# Antibody Fv variants against a Marinobacterium protein

The target was a nucleotidyltransferase domain-containing protein from an unclassified Marinobacterium.

Target sequence (residues cited without a prefix): MPELSIESLSLSEAELNTVKKILAAEVPNISVLAFGSRVKGNPRKYSDLDLALLTHTPLSLSETARLKDAFDSSNLVWPVDITDWATTSERFRAIINENFVRIQ

Starting Fv (heavy chain H: and light chain L:, each numbered sequentially): VH: QVQLVQSGAEVKKPGASVKVSCKASGYTFTDYVMHWVRQAPGQGLEWVGWIIVLLNIAFYAQKFRGRVTMTRDTSISTAYMELSRLRSDDTAVYYCARGLTPDNPSDLAYWGRGTLVTVSS VL: QAVLTQPPSVSGAPGQRVTISCTGSSSNIGDDNDVHWYQQLPGTAPKLLIYGNNKRPSGVPDRFSGSKSGTSASLAITGLQAEDEADYYCQSVDSSLNVLVFGGGTQLTVL

In silico complex, binder last:
Amino acid sequence: MPELSIESLSLSEAELNTVKKILAAEVPNISVLAFGSRVKGNPRKYSDLDLALLTHTPLSLSETARLKDAFDSSNLVWPVDITDWATTSERFRAIINENFVRIQ
Amino acid sequence: QVQLVQSGAEVKKPGASVKVSCKASGYTFTDYVMHWVRQAPGQGLEWVGWIIVLLNIAFYAQKFRGRVTMTRDTSISTAYMELSRLRSDDTAVYYCARGLTPDNPSDLAYWGRGTLVTVSS
Amino acid sequence: QAVLTQPPSVSGAPGQRVTISCTGSSSNIGDDNDVHWYQQLPGTAPKLLIYGNNKRPSGVPDRFSGSKSGTSASLAITGLQAEDEADYYCQSVDSSLNVLVFGGGTQLTVL
Repeated sequence: MPELSIESLSLSEAELNTVKKILAAEVPNISVLAFGSRVKGNPRKYSDLDLALLTHTPLSLSETARLKDAFDSSNLVWPVDITDWATTSERFRAIINENFVRIQ
Repeated sequence: QVQLVQSGAEVKKPGASVKVSCKASGYTFTDYVMHWVRQAPGQGLEWVGWIIVLLNIAFYAQKFRGRVTMTRDTSISTAYMELSRLRSDDTAVYYCARGLTPDNPSDLAYWGRGTLVTVSS
Repeated sequence: QAVLTQPPSVSGAPGQRVTISCTGSSSNIGDDNDVHWYQQLPGTAPKLLIYGNNKRPSGVPDRFSGSKSGTSASLAITGLQAEDEADYYCQSVDSSLNVLVFGGGTQLTVL
């Protein structure tokens, strides 16, 4: 099953709430998936969180900057990597579809 | 030769539901999103939503949320749009459409012929 | 109530040039989103006429051209022919809502 439940996501409740709050504030109309090591692996404490934004067209430079700044200004201690679906290759889209969790 | 073949016209009463199908051929179905667009008689084009076929994840225009569901069956390369609690102003031709390339799905290069849905009491 | 504004109708004589405007806002065309154009002949599905602001798909004659500037776009048709009589729609993405948005359509009459 490519889509996993939210319980599969290796984040604390507090961390997940922070991520959801930032996404709801900055990209409220974009569906967001988590993938990568925090979904399918045993991540280290400081492993990146990999997010895919399911866009129709690429985020603008200003939108991207606001979103990255919101995560950088948060109390999260690990980086958040943003993948823009509209610009992502078919090969990388297949990687996302191996295992993902819908956050928004 | 990309083809999108839609199901036939439907006549429904207010409060009913309709499910329109769109069978794709001539390309790898899972590589593209599928859009749904409607056009009421004598009116312009209105985007209903899209489904990322690979992921089975849909996104809808705000006015349709809660009433529309978009799904697909990859074994028969077919996309579906279901609209519930129909009312007379849902009378329209409903089109499925695919973008020109997988990388930037903002244009609508290939269209089905449309499915007329008539809602009347 | 279309998000993008187009004139409801335009007309021209055979051989003339006509233009069709498409006006959006800072959240769609003005946020560097591409504009696409569709031709719809009576009783048929729309057909992609221009994509990516100014590109023609295979089979579209070069007398059709598009441009974009700021929050607006324009479709130009030169050497107007009787078969150009149709409805024309512009379309873009609204970045803030993450949706496709259309113009209200323009009915072109060839006199």

Every structure and outcome described here was a computed prediction, and none was measured in a laboratory.

Trial 1. The mutations H:L55H and H:N104T made predicted binding much weaker than that of the starting design, which remained the incumbent. H:L55 in CDR-H2 had rested against target L54, W85, N97 and F100, while H:N104 in CDR-H3 had only grazed H56 and A86. The variant could not be placed reliably. A polar histidine probably suited the largely hydrophobic patch poorly, although the two mutations were not tested separately.

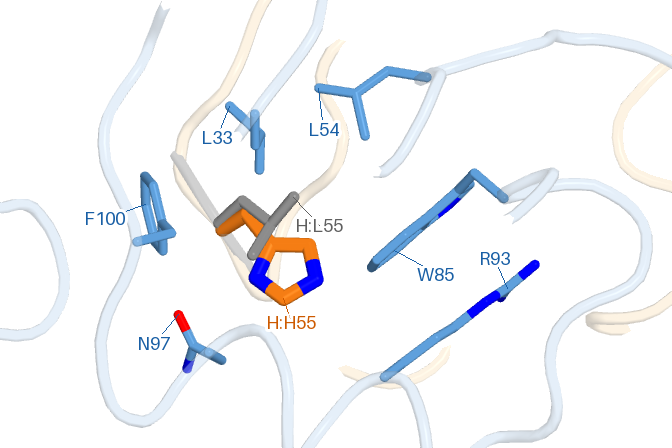
H:L55H laid onto the earlier pose near target L33, L54, W85, R93, N97 and F100, with the old side chain gray, the new one orange and target residues blue. In every panel, a dashed line is a polar contact in that particular model; some don't hold up in repeat predictions, and the text doesn't count them.

Trial 2. With H:W50V alone, predicted binding was far weaker, and the incumbent stayed. The CDR-H2 tryptophan had lain against T55 and H56 and formed a hydrogen bond to H56. No dependable pose emerged with valine, which presumably lacked the reach and broad face needed to cover this target loop.

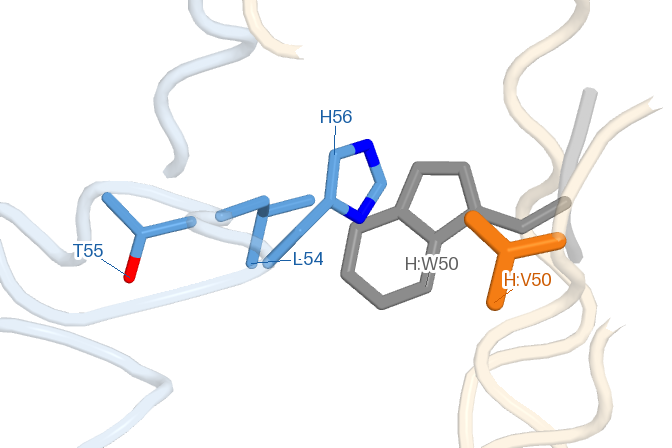
H:W50V beside target L54, T55 and H56.

Trial 3. Combining L:V93H and L:N98V in CDR-L3 greatly weakened predicted binding, and both were dropped. L:V93 had touched T57, while L:N98 had sat against N29 and I30 and made hydrogen bonds with H56. The variant's position was uncertain. Valine has no side-chain amide for hydrogen bonding, and histidine may have crowded T57, so either mutation could have been responsible.

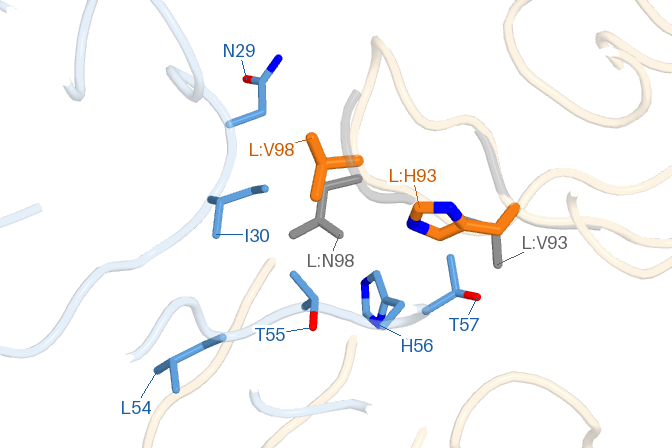
L:N98V and L:V93H laid onto the earlier pose, with target N29, I30 and L54 through T57.

Trial 4. H:D31S strengthened predicted binding and gave a new incumbent. The CDR-H1 aspartate had held its negative charge close to that of target E90, whereas serine formed a hydrogen bond to the same glutamate. The gain probably came from replacing a repulsion with a small, neutral donor suited to a carboxylate.

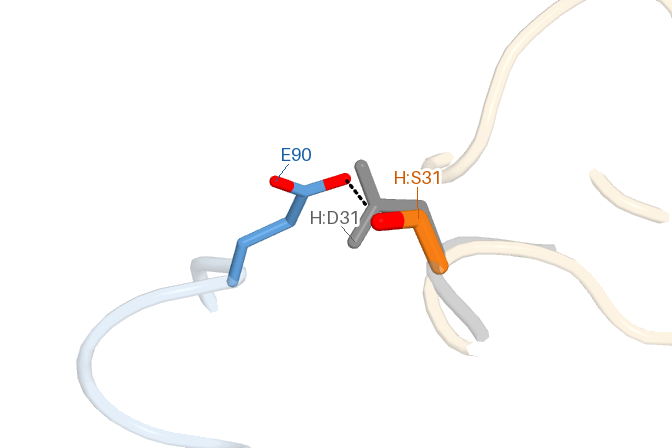
H:D31S beside target E90.

Trial 5. After H:I52P and L:L97K, predicted binding was much weaker, leaving the incumbent unchanged. H:I52 in CDR-H2 had packed against target L54 and W85, whereas L:L97 had scarcely reached N29. The variant had no trustworthy pose. Proline may have removed hydrophobic packing or distorted the loop, though an effect of the lysine could not be excluded.

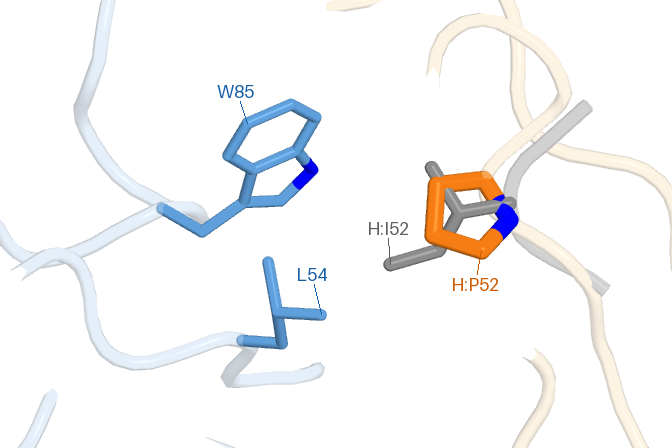
H:I52P beside target L54 and W85.

Trial 6. The pair H:W50L and L:N98S gave far weaker predicted binding and was set aside. Leucine retained the tryptophan's contact with H56 but not with T55. Serine kept hydrogen bonds to N29 and H56, yet lost the bond to the H56 backbone and the packing against I30 and H56. H:W47 and L:L100 also lost their hold on H56. Despite new contacts elsewhere, the smaller side chains appeared to leave this histidine poorly enclosed.

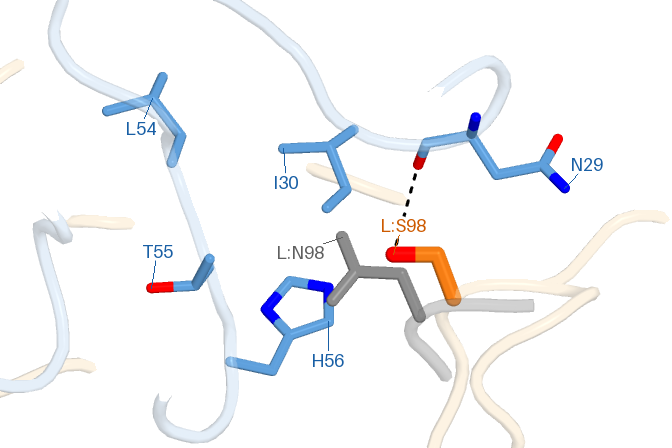
L:N98S among target N29, I30, L54, T55 and H56.

Trial 7. H:P102I and H:D107A, both in CDR-H3, produced stronger predicted binding and were carried forward. At H:102, a backbone hydrogen bond to R93 gave way to isoleucine packing against E90, whose side chain offers nonpolar carbons as well as a charge. Neither residue at H:107 made steady contact with the target. The benefit could have reflected the new packing, an indirect effect of alanine on the loop, or both.

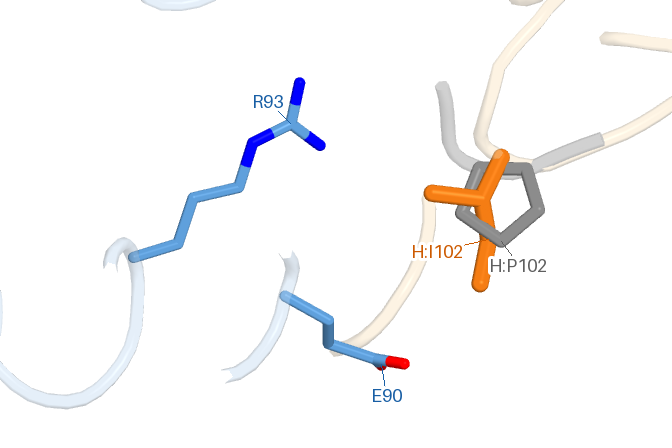
H:P102I beside target E90 and R93.

Trial 8. When L:S95R and L:S96Y were introduced into CDR-L3, predicted binding became stronger, and both entered the incumbent. L:S95 had only brushed E63, but arginine formed a hydrogen bond to the P58 backbone. Tyrosine preserved the backbone hydrogen bond from L:96 to N29 and added packing against P28, a common pairing of aromatic and proline rings. Elsewhere, H:L54 gained contact with W85. Together these additions apparently outweighed the loss of L:V93 packing against T57 and of a backbone bond from L:N98 to H56.

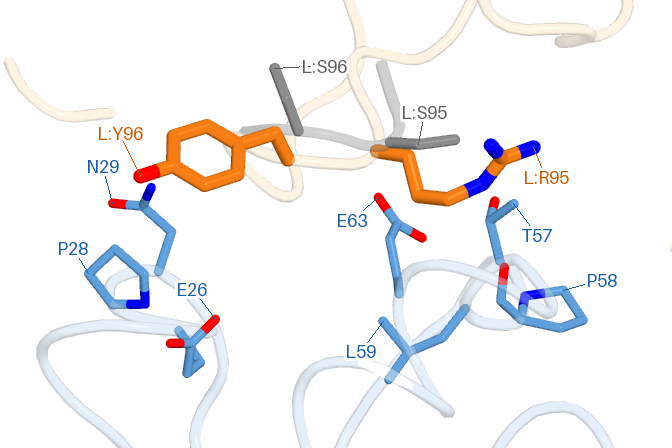
L:S95R and L:S96Y with target E26, P28, N29, T57, P58, L59 and E63.

Trial 9. A variant carrying H:I52N and H:L55F was predicted to bind more weakly and was not kept. Phenylalanine maintained the leucine's contacts and also reached L33 and I96. Asparagine, however, held only W85, losing target L54, and H:I57 parted from F100. A polar amide may have been costly on this hydrophobic surface, or the larger ring may have displaced its neighbours.

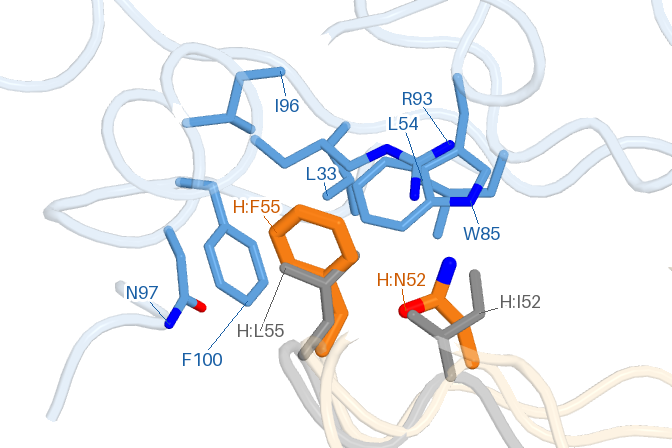
H:L55F and H:I52N with target L33, L54, W85, R93, I96, N97 and F100.

Trial 10. H:L54W with H:I57W left predicted binding far weaker than the incumbent's, and neither was retained. H:L54 had contacted W85, R93 and N97, while H:I57 had fitted against target L33, L54, F100 and R102. No reliable arrangement of the complex was found. The indole rings, singly or together, were plausibly too bulky for a surface already covered by aliphatic side chains.

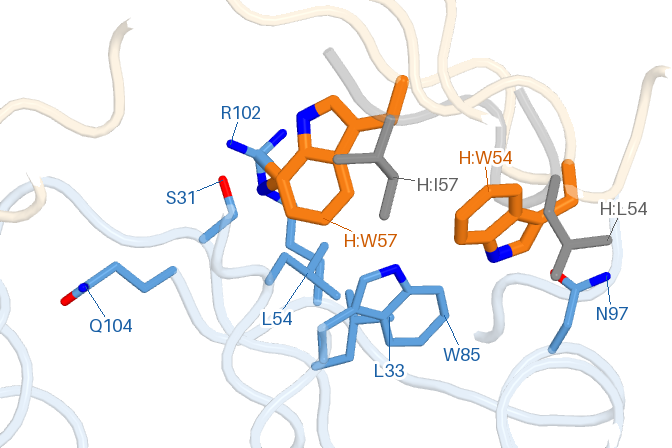
H:I57W and H:L54W with target S31, L33, L54, W85, N97, R102 and Q104.

Trial 11. The single mutation L:N33R in CDR-L1 weakened predicted binding, so the incumbent stood. Asparagine had made only marginal contact with T57, and arginine formed a salt bridge with E63. These contacts did not explain the result. One possibility was that an exposed ion pair repaid too little of the cost of desolvating and ordering a long side chain.

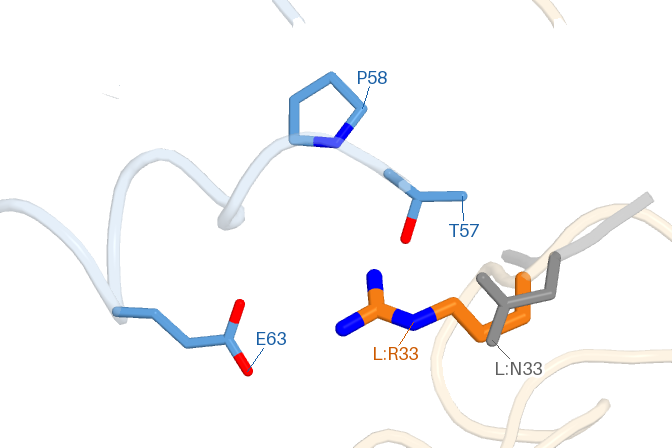
L:N33R near target T57, P58 and E63.

Trial 12. The reversions H:I102P and L:Y96S led to weaker predicted binding and were discarded. Proline regained the backbone hydrogen bond to R93 but gave up packing against E90. Serine kept the backbone bond to N29 but lost P28. H:L54 also left W85, while L:N98 recovered its backbone bond to H56. The lost packing thus seemed worth more than the restored hydrogen bonds, though each position's share remained unknown.

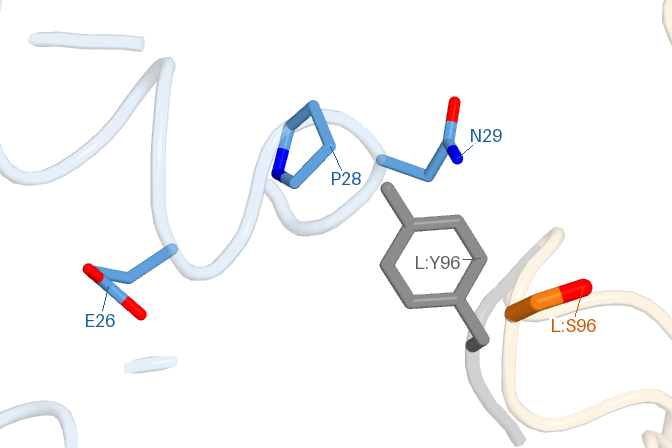
L:Y96S beside target E26, P28 and N29.

Trial 13. With H:L55Y and H:F59L, predicted binding was weaker, and the incumbent was retained. Tyrosine extended the leucine's contacts to L33, R93 and I96 and formed hydrogen bonds to W85 and the R93 backbone. H:F59 had rested against N29, but its replacement merely skimmed H56, and L:N98 lost both its packing and its hydrogen bond at N29. Releasing N29 may have outweighed the gains, or tyrosine may have fitted less well than its contacts suggested.

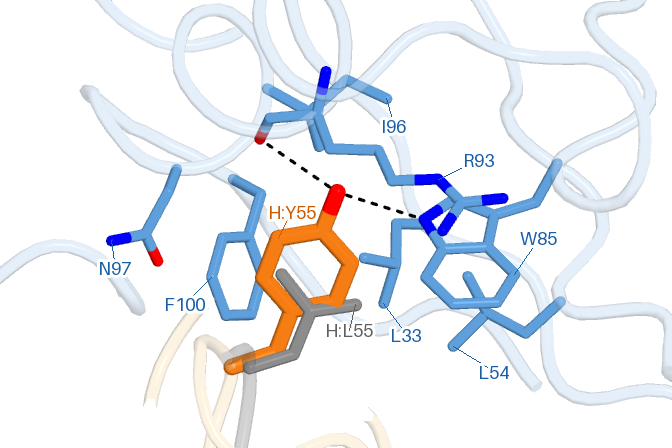
H:L55Y among target L33, L54, W85, R93, I96, N97 and F100.

Trial 14. Pairing H:G99A with L:Y96S weakened predicted binding, and neither mutation went forward. Position H:99 in CDR-H3 had no consistent target contact before or after. Serine again gave up P28, and H:L54 lost W85, although L:D31 no longer lay near the like charge of E63. Read alongside trial 12, this suggested that the tyrosine was useful, but neither trial isolated it.

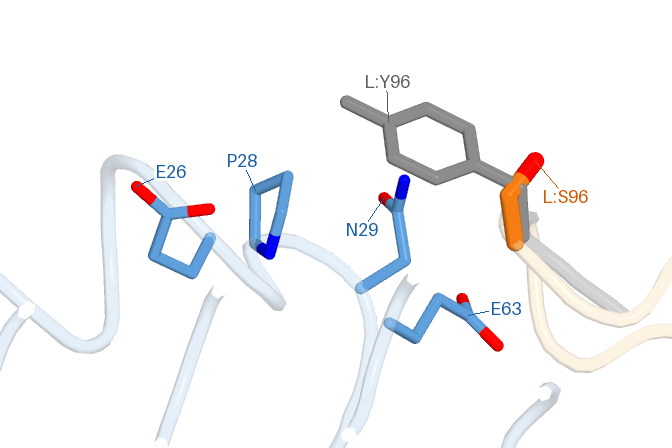
L:Y96S with target E26, P28, N29 and E63.

Trial 15. The adjacent CDR-H3 mutations H:P105S and H:S106P made predicted binding stronger, and the variant became the incumbent. H:105 remained in only glancing contact with H56. At H:106, serine had grazed H56 and T57, whereas proline packed against H56. In addition, L:V93 regained T57 and L:V99 made a backbone hydrogen bond to H56. Moving the proline along the loop may have helped both chains settle around the histidine.

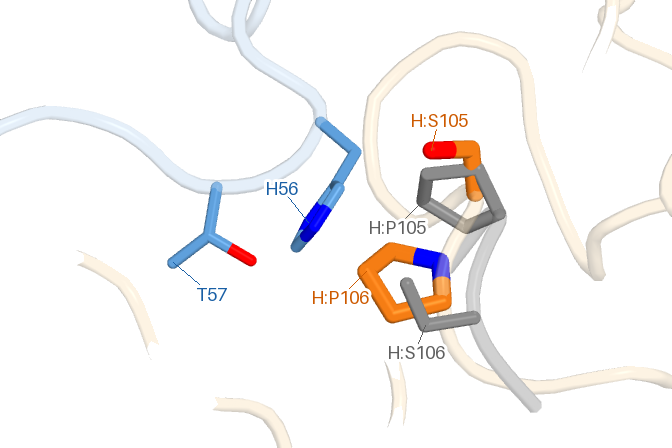
H:S106P and H:P105S beside target H56 and T57.

Trial 16. H:I102L and L:L100G resulted in much weaker predicted binding and were rejected. Leucine at H:102 exchanged packing against E90 for a backbone hydrogen bond to R93. L:L100 in CDR-L3 had supported H56, which glycine hardly reached. H:W47 gained contact with H56, but H:F59 shifted from N29 to target S31 and L54, and L:N98 lost its hold on N29. A gap beside H56 was a plausible cause, although the heavy-chain mutation may have contributed.

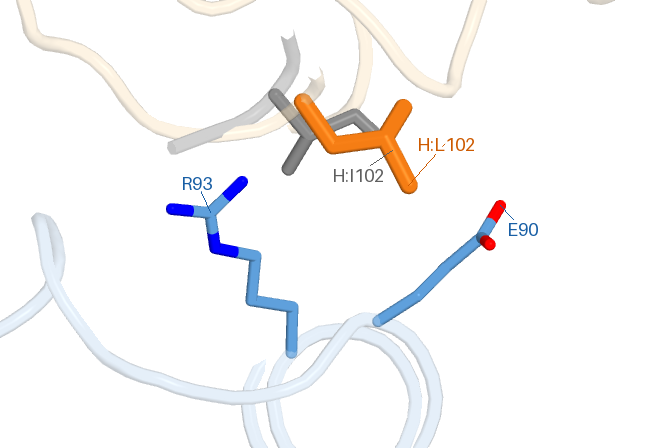
H:I102L beside target E90 and R93.

The best design overall was that of trial 15, whose predicted binding was far stronger than that of the starting Fv and whose interface was modelled with confidence. It carried H:D31S, H:P102I, H:P105S, H:S106P, H:D107A, L:S95R and L:S96Y.

Final sequence: VH: QVQLVQSGAEVKKPGASVKVSCKASGYTFTSYVMHWVRQAPGQGLEWVGWIIVLLNIAFYAQKFRGRVTMTRDTSISTAYMELSRLRSDDTAVYYCARGLTIDNSPALAYWGRGTLVTVSS VL: QAVLTQPPSVSGAPGQRVTISCTGSSSNIGDDNDVHWYQQLPGTAPKLLIYGNNKRPSGVPDRFSGSKSGTSASLAITGLQAEDEADYYCQSVDRYLNVLVFGGGTQLTVL

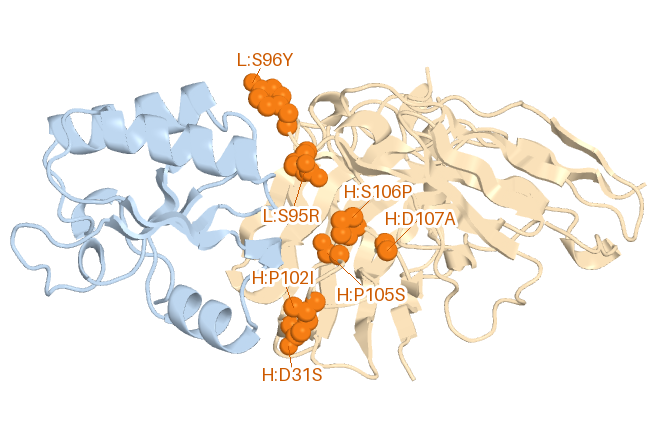
The whole final complex, with the target pale blue, the binder pale orange and side chains that differ from the start as orange spheres.

The predictions favored a binder that enclosed target H56 with both chains. A large aromatic at H:50 had the clearest support, since replacing that tryptophan alone with valine was very costly. H:P106, L:V93 and L:L100 supplied nonpolar packing around the histidine, and the asparagine at L:98 linked it to N29 through hydrogen bonds. On the hydrophobic patch around target L54, W85 and F100, the preferred designs kept medium-sized aliphatic residues at H:52, H:54, H:55 and H:57.

At the edges, the predictions favored a small neutral donor at H:31 facing E90. Evidence from paired mutations also supported isoleucine at H:102 against E90, arginine at L:95 reaching the P58 backbone, and aromatic rings at L:96 and H:59 against P28 and N29, respectively. The features to avoid were a negative charge beside E90, smaller side chains at H:50, L:98 or L:100, and polar, proline or bulky aromatic replacements on the hydrophobic patch. Arginine at L:33 was also disfavored despite its salt bridge, showing that an added contact did not by itself ensure stronger predicted binding.